# Fitting a nanobody to a RelE/ParE family toxin

How can a binder cover a surface where greasy side chains lie among acidic ones? Burying the former is favorable, but stripping water from the latter costs energy unless they find new partners. This largely helical site on an Actinomyces type II toxin-antitoxin system RelE/ParE family toxin poses that problem. All structures and binding outcomes here are computed, not measured.

Target: MSAEIVYSTDALVDLDEAWDFTVETSGDPDLAFQQVDALLEAVEGTRSYPLAGSRLDVVVGTPTDSRYVVAGRLLAVYSIEEHFIRVDRIFDTRQDWVSVLVRRG

Starting nanobody: EVQLVESGGGLVQPGGSLRLSCAASGFDFEQYFMSWVRQAPGKGLEWIGRIYFRDKTSYNPSLKSLVTISRDNSKNTLYLQMNSLRAEDTATYYCARDSPSGGYPGVSGAGYWGQGTTVTVSS

A model of the two together, with the target as the first chain:
């Protein structure tokens, strides 16, 4: 049984920012689209294999059931729900994304 | 059921502009990429461009300066703005639901296309 995949508003904003960052650093918008497409394909794979992603709790050091998948220089943090998978955040691996996740107000 | 209905086609003079619309229903519109494809008489399909979830777009390089794709997620509507039209832009224009995985429109997005709207550019 394949789960439905839903992107949160934060994840959609993150994706736009990751695209912009890639264009800014590489000067190549085609590379940005290729990297985004690769990440989205990796996220689609969680529909069939939700537990294949890496455990987030190992990286952030606090309890969470969230996982993440990596494709090239991008990664997506997702949560497995009863009837769907929710992509919560998307980051560029070259940024200090772990510090972003652990800095809570 | 998934439905895509294009509109806005018609006769336009060379140098003119036209905005096409695609009304989407039967699926969660904002969770899908959308694409425009066209087919000129007697020719194969030509990919125009893709719009991601919000406002990021990827265009066929040969058409990039002539077209703008946009979407209004609150109205489940996809748009194609075309400018400086020439006779060679005469075609049937289709919107298509694109997939987050697998590839580009026209290669992997089969099964969910509209009926098309015809644009004729003629003096």
């Amino acid at each position: 049984m394949s789960a439905e995949i839903v992107y949160s508003t934060d994840a959609l904003v993150d994706l736009d920012e990751a695209w912009d960052f890639t264009v800014e650093t590489s000067g190549d918008p085609d590379l940005a689209f290729q990297q985004v497409d690769a990440l989205l394909e990796a996220v689609e794979g969680t529909r069939s294999y939700p537990l294949a992603g890496s455990r987030l709790d190992v990286v952030v050091g606090t309890p969470t059931d969230s996982r993440y998948v990596v494709a090239g220089r991008l990664l997506a943090v997702y949560s497995i729900e009863e009837h769907f998978i929710r992509v919560d955040r998307i980051f560029d691996t070259r940024q200090d994304w772990v510090s972003v996740l652990v800095r809570r107000g | 059921e998934v439905q895509l209905v294009e509109s806005g086609g018609g006769l336009v003079q060379p140098g003119g502009s036209l905005r096409l619309s695609c009304a989407a229903s039967g699926f969660d519109f904002e969770q899908y990429f959308m694409s425009w494809v066209r087919q000129a008489p007697g020719k194969g399909l030509e990919w125009i461009g893709r719009i991601y979830f919000r406002d990021k777009t990827s265009y066929n390089p040969s058409l990039k300066s002539l077209v703008t794709i946009s979407r209004d997620n609150s109205k489940n509507t996809l748009y194609l703005q075309m400018n400086s039209l020439r006779a060679e832009d005469t075609a049937t224009y289709y919107c298509a639901r694109d997939s987050p995985s697998g590839g580009y429109p026209g290669v992997s997005g089969a099964g969910y296309w509209g009926q098309g709207t015809t644009v004729t550019v003629s003096s």

Numbering is sequential along each chain. Residues belong to the nanobody, whose binding loops are CDR1 to CDR3, unless marked as the target's. Each variant is made from, and compared with, the running best, initially the starting design.

## CDR2 and the CDR3 rim

Problem: What does the swap R50Y do in CDR2?

Solution: It is predicted to weaken binding greatly. R50 forms a salt bridge with target D37, which neutral tyrosine cannot do. The variant has no reliable modelled position, so lost charge and poor ring fit are both possible causes.

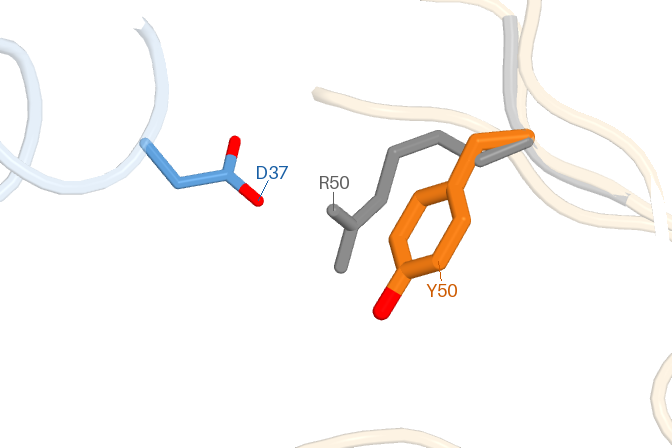
R50Y, laid onto the earlier pose, with the old side chain gray, the new one orange and target D37 blue. Throughout, dashed lines are the polar contacts of just the one model drawn; the description keeps to bonds found in a majority of the models.

Problem: How do Y52V and K56H fare together?

Solution: The pair is predicted to be very damaging. Y52 rests on target V36 and hydrogen-bonds to target D37, while K56 lies against target W19 and pairs with target D20. The shorter replacements probably cannot reach as far, though their placement is uncertain.

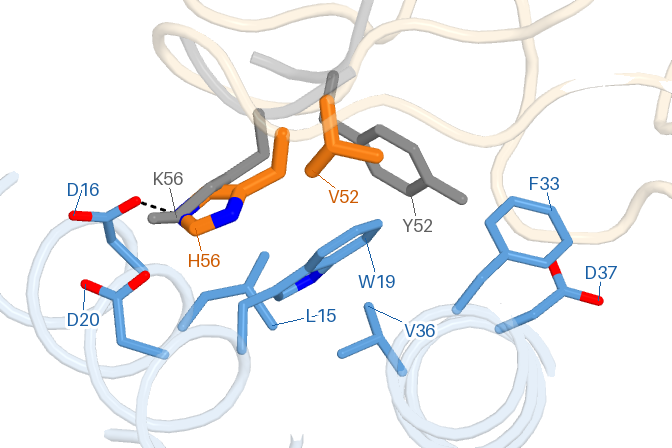
Y52V and K56H near target W19, D20, V36 and D37.

Problem: What about T57L with P100T in CDR3?

Solution: These swaps are predicted to destabilize the complex. T57 only grazes target F33, as P100 does target L40, E41 and E44. With no trustworthy new pose, such faint contacts leave the loss unexplained.

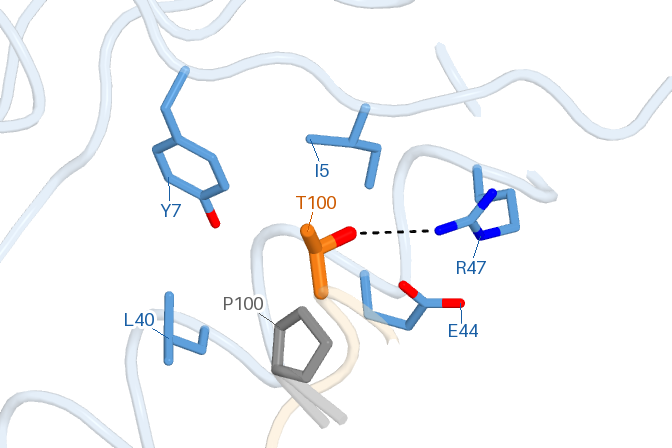
P100T near target Y7, L40 and E44.

Problem: What follows from R54Y with P100H?

Solution: Weaker binding is predicted. Tyrosine cannot keep R54's salt bridge to target D16, and histidine removes proline's backbone constraint. Either could matter, and the new contacts are unclear.

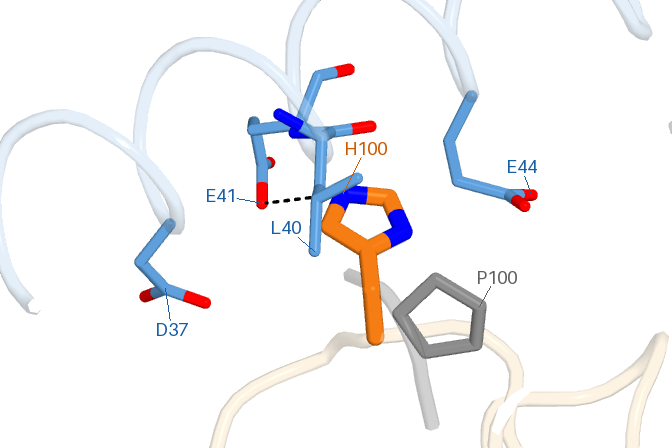
P100H near target D37, L40, E41 and E44.

Problem: How does K56R with P100A compare?

Solution: It is predicted to be damaging. Arginine keeps the charge that K56 offers target D20, but cannot be placed confidently. Every variant replacing P100 loses ground, suggesting that proline shapes CDR3, although each carries another swap.

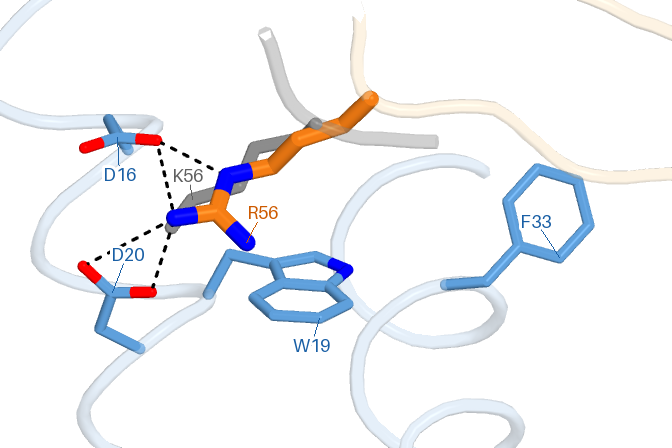
K56R near target D16, W19, D20 and F33.

Problem: What does S58Q do in CDR2?

Solution: It is predicted to strengthen binding greatly and becomes the running best. Both residues touch target F33, but the longer glutamine may cover that ring better and settle the whole interface. Q31 gains packing against target Y7, F53 against target L40, and R54 against target L12.

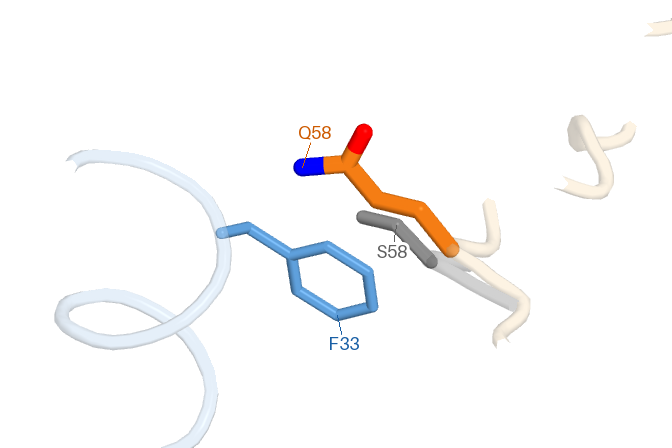
S58Q beside target F33.

## CDR1 and the CDR2 tip

Problem: How does Q31Y fare in CDR1?

Solution: It is predicted to destabilize the complex severely. Q31 lies against target strand residues V6 and Y7, hydrogen-bonding to the latter's backbone. A bulky ring probably cannot reproduce that geometry, though no dependable pose emerges.

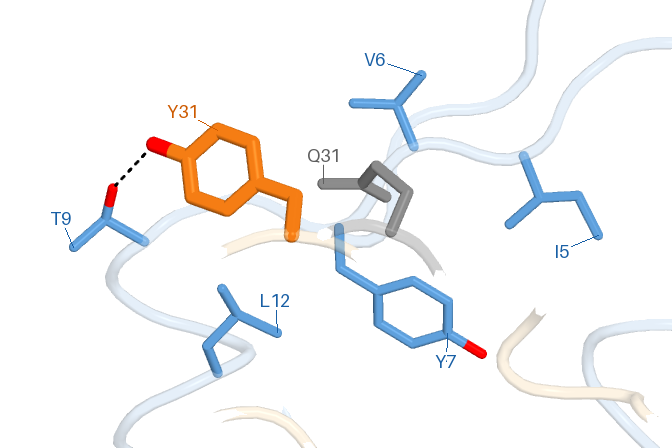
Q31Y near target V6, Y7 and L12.

Problem: What happens with R54Y and D55K?

Solution: Much weaker binding is predicted. R54 spans target L12, V13 and D16, whereas tyrosine retains only target V13 and loses the salt bridge. D55K removes a negative charge near target D16 but finds no stable partner. The losses at position 54 plausibly outweigh that relief.

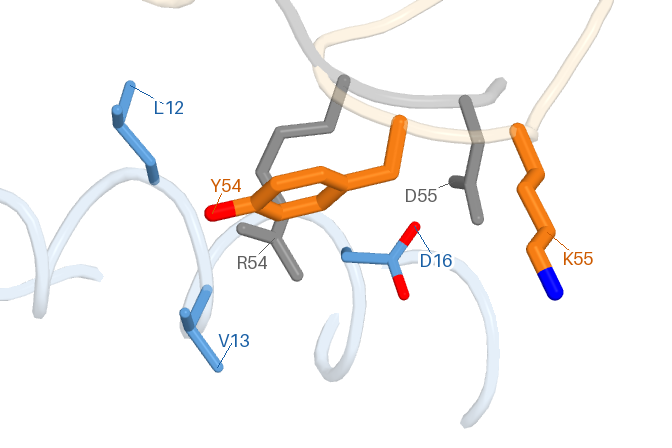
R54Y and D55K near target L12, V13 and D16.

Problem: What about F33L in CDR1 with R54L?

Solution: The pair is predicted to be tolerated, with essentially no change, so the running best stays. L33 preserves contact with target L40, and L54 still covers target L12, V13 and D16. K56 takes over the salt bridge to target D16, and D55's repulsion disappears, which may offset arginine's missing charge.

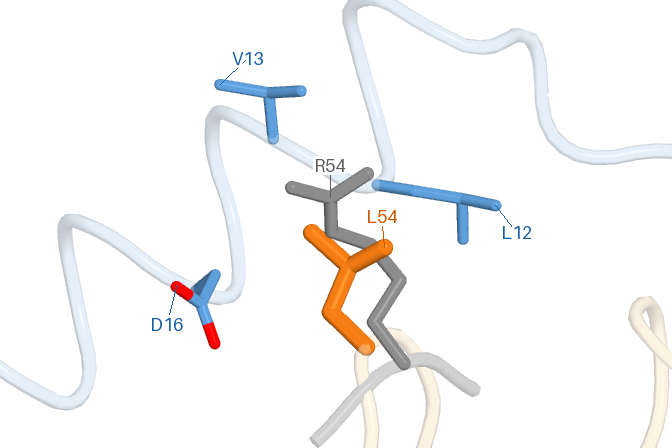
R54L near target L12, V13 and D16.

Problem: How does R54W fare alone?

Solution: It is predicted to be highly damaging. Tryptophan also covers target L12, V13 and D16, and K56 again supplies the salt bridge, but F53 loses contact with target L40. The broad ring may disturb its neighbor's seating.

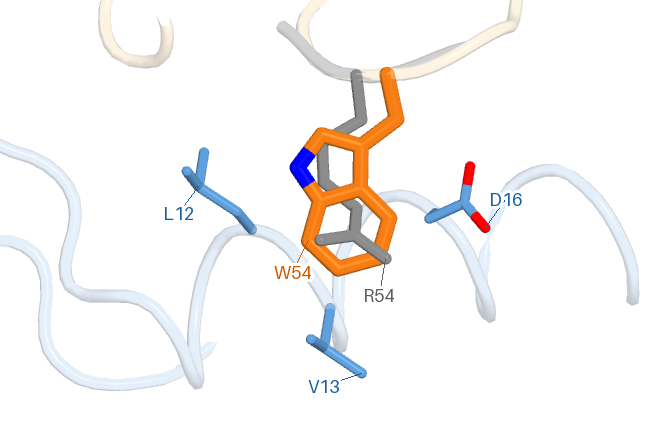
R54W beside target L12, V13 and D16.

## The CDR2 flank and CDR3 base

Problem: What do T57A and G111D do together?

Solution: They are predicted to stabilize the complex and are carried forward. Position 57 still only brushes target F33, and position 111 has no lasting target contact before or after. S101 gains contact with target E44, perhaps through a CDR3 adjustment, but neither swap can be credited alone.

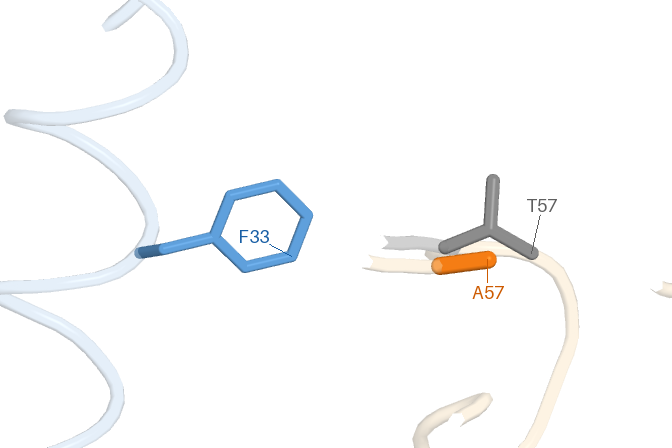
T57A beside target F33.

Problem: What follows from D55G with A110L?

Solution: This pair is predicted to be advantageous and joins the running best. Glycine removes the acid beside target D16, plausibly easing repulsion. Neither residue at 110 steadily touches the target, though an indirect effect is possible. R50's salt bridge to target D37 disappears, so it seems dispensable here.

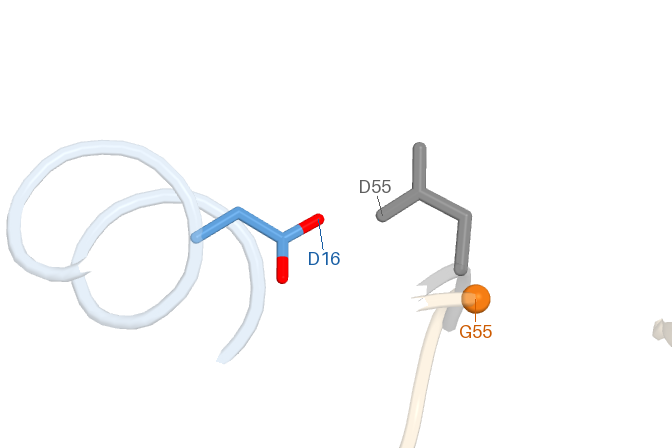
D55G beside target D16.

## Across the target's strand and helices

Problem: How do E30M and Q31V fare in CDR1?

Solution: They are predicted to weaken binding sharply. Methionine loses E30's faint contacts with target T9 and L12. Valine meets target L12 but gives up Q31's strand packing and hydrogen bond. The binder appears to shift: F53 leaves target Y7 and L15, and gains such as Q58's hydrogen bond to target D37 apparently cannot compensate.

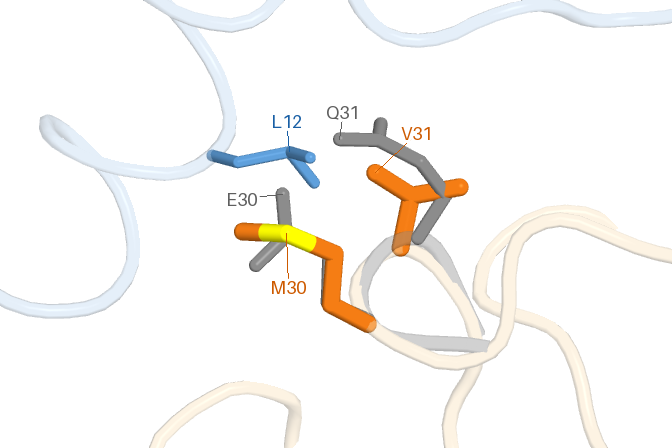
Q31V and E30M near target L12, with the old binder laid onto the new pose.

Problem: What happens with K56R and A57T?

Solution: A less stable complex is predicted. Arginine keeps lysine's contacts with target W19, F33 and D20, adding a salt bridge and backbone hydrogen bond to target D16. Position 57 remains peripheral, while R54 loses contact with target V13. The contacts do not clearly explain the decline, and either swap could contribute.

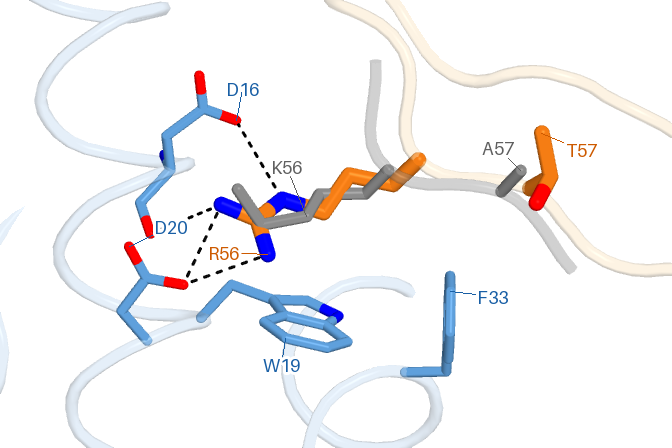
K56R and A57T near target D16, W19, D20 and F33.

Problem: How does R54G with Q58Y compare?

Solution: It is predicted to be severely damaging. Glycine surrenders R54's packing and salt bridge, scarcely reaching target D16, while tyrosine keeps Q58's contact with target F33. The vacancy at 54 is a likely cause, but Q58Y is not tested alone.

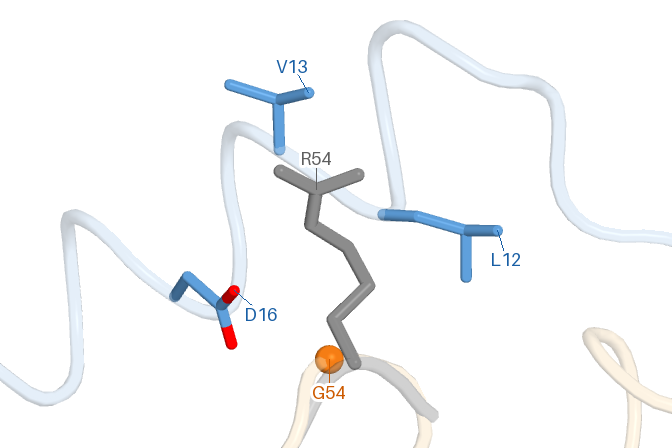
R54G near target L12, V13 and D16.

Problem: What about R54W with G102H in CDR3?

Solution: Together they are predicted to destabilize the complex greatly. Tryptophan leaves arginine's place on target L12 and V13 to lie against target L15, D16, W19 and V36. Histidine loses G102's light contacts with target D37, L40 and E41. R54W's result alone suggests it could account for the loss.

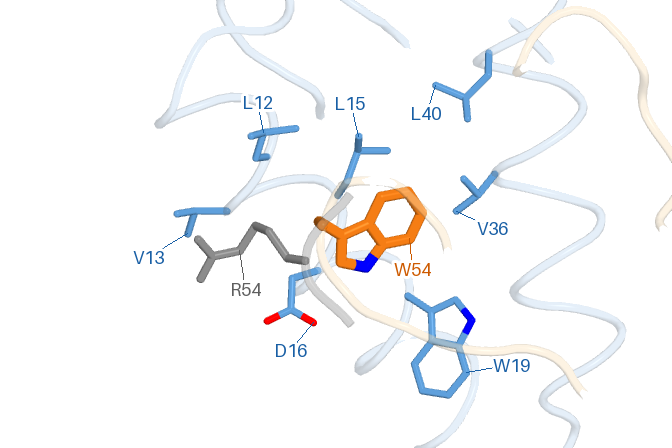
R54W among target L12, V13, L15, D16, W19 and V36.

## The whole interface

The overall best carries D55G, T57A, S58Q, A110L and G111D, and is predicted to bind much more strongly than the start.

Final nanobody: EVQLVESGGGLVQPGGSLRLSCAASGFDFEQYFMSWVRQAPGKGLEWIGRIYFRGKAQYNPSLKSLVTISRDNSKNTLYLQMNSLRAEDTATYYCARDSPSGGYPGVSGLDYWGQGTTVTVSS

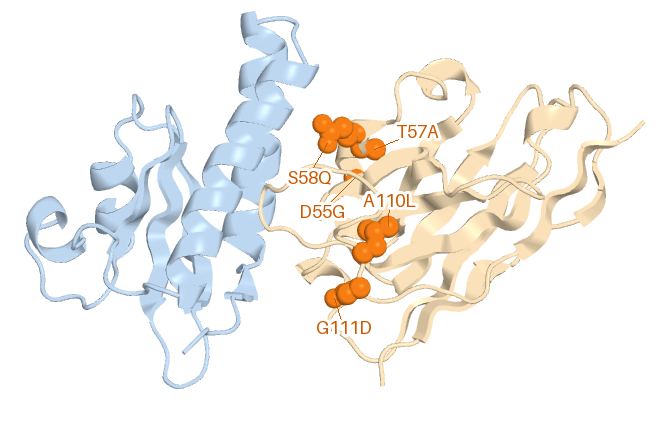
The final complex, with the target pale blue, the binder pale orange and side chains that differ from the start as orange spheres.

The predictions favor an interface centered on CDR2. Aromatic Y52 and F53 cover hydrophobic target residues, with Y52 also hydrogen-bonding to target D37. R54 and K56 suit the mixed surface, laying their carbon chains on nonpolar patches while pairing with target D16 and D20. Leucine at 54 is tolerated alongside F33L, so shape may matter more there than charge.

Glutamine is favored at 58, against target F33, and at 31, against the target's strand backbone, while a hydrophobic residue at 33 covers target L40. The predictions disfavor tyrosine at 31 or 50 and tryptophan at 54. Less certainly, since the evidence comes from paired swaps, they favor keeping Y52, K56 and P100, and avoiding tyrosine or glycine at 54 and an acid at 55.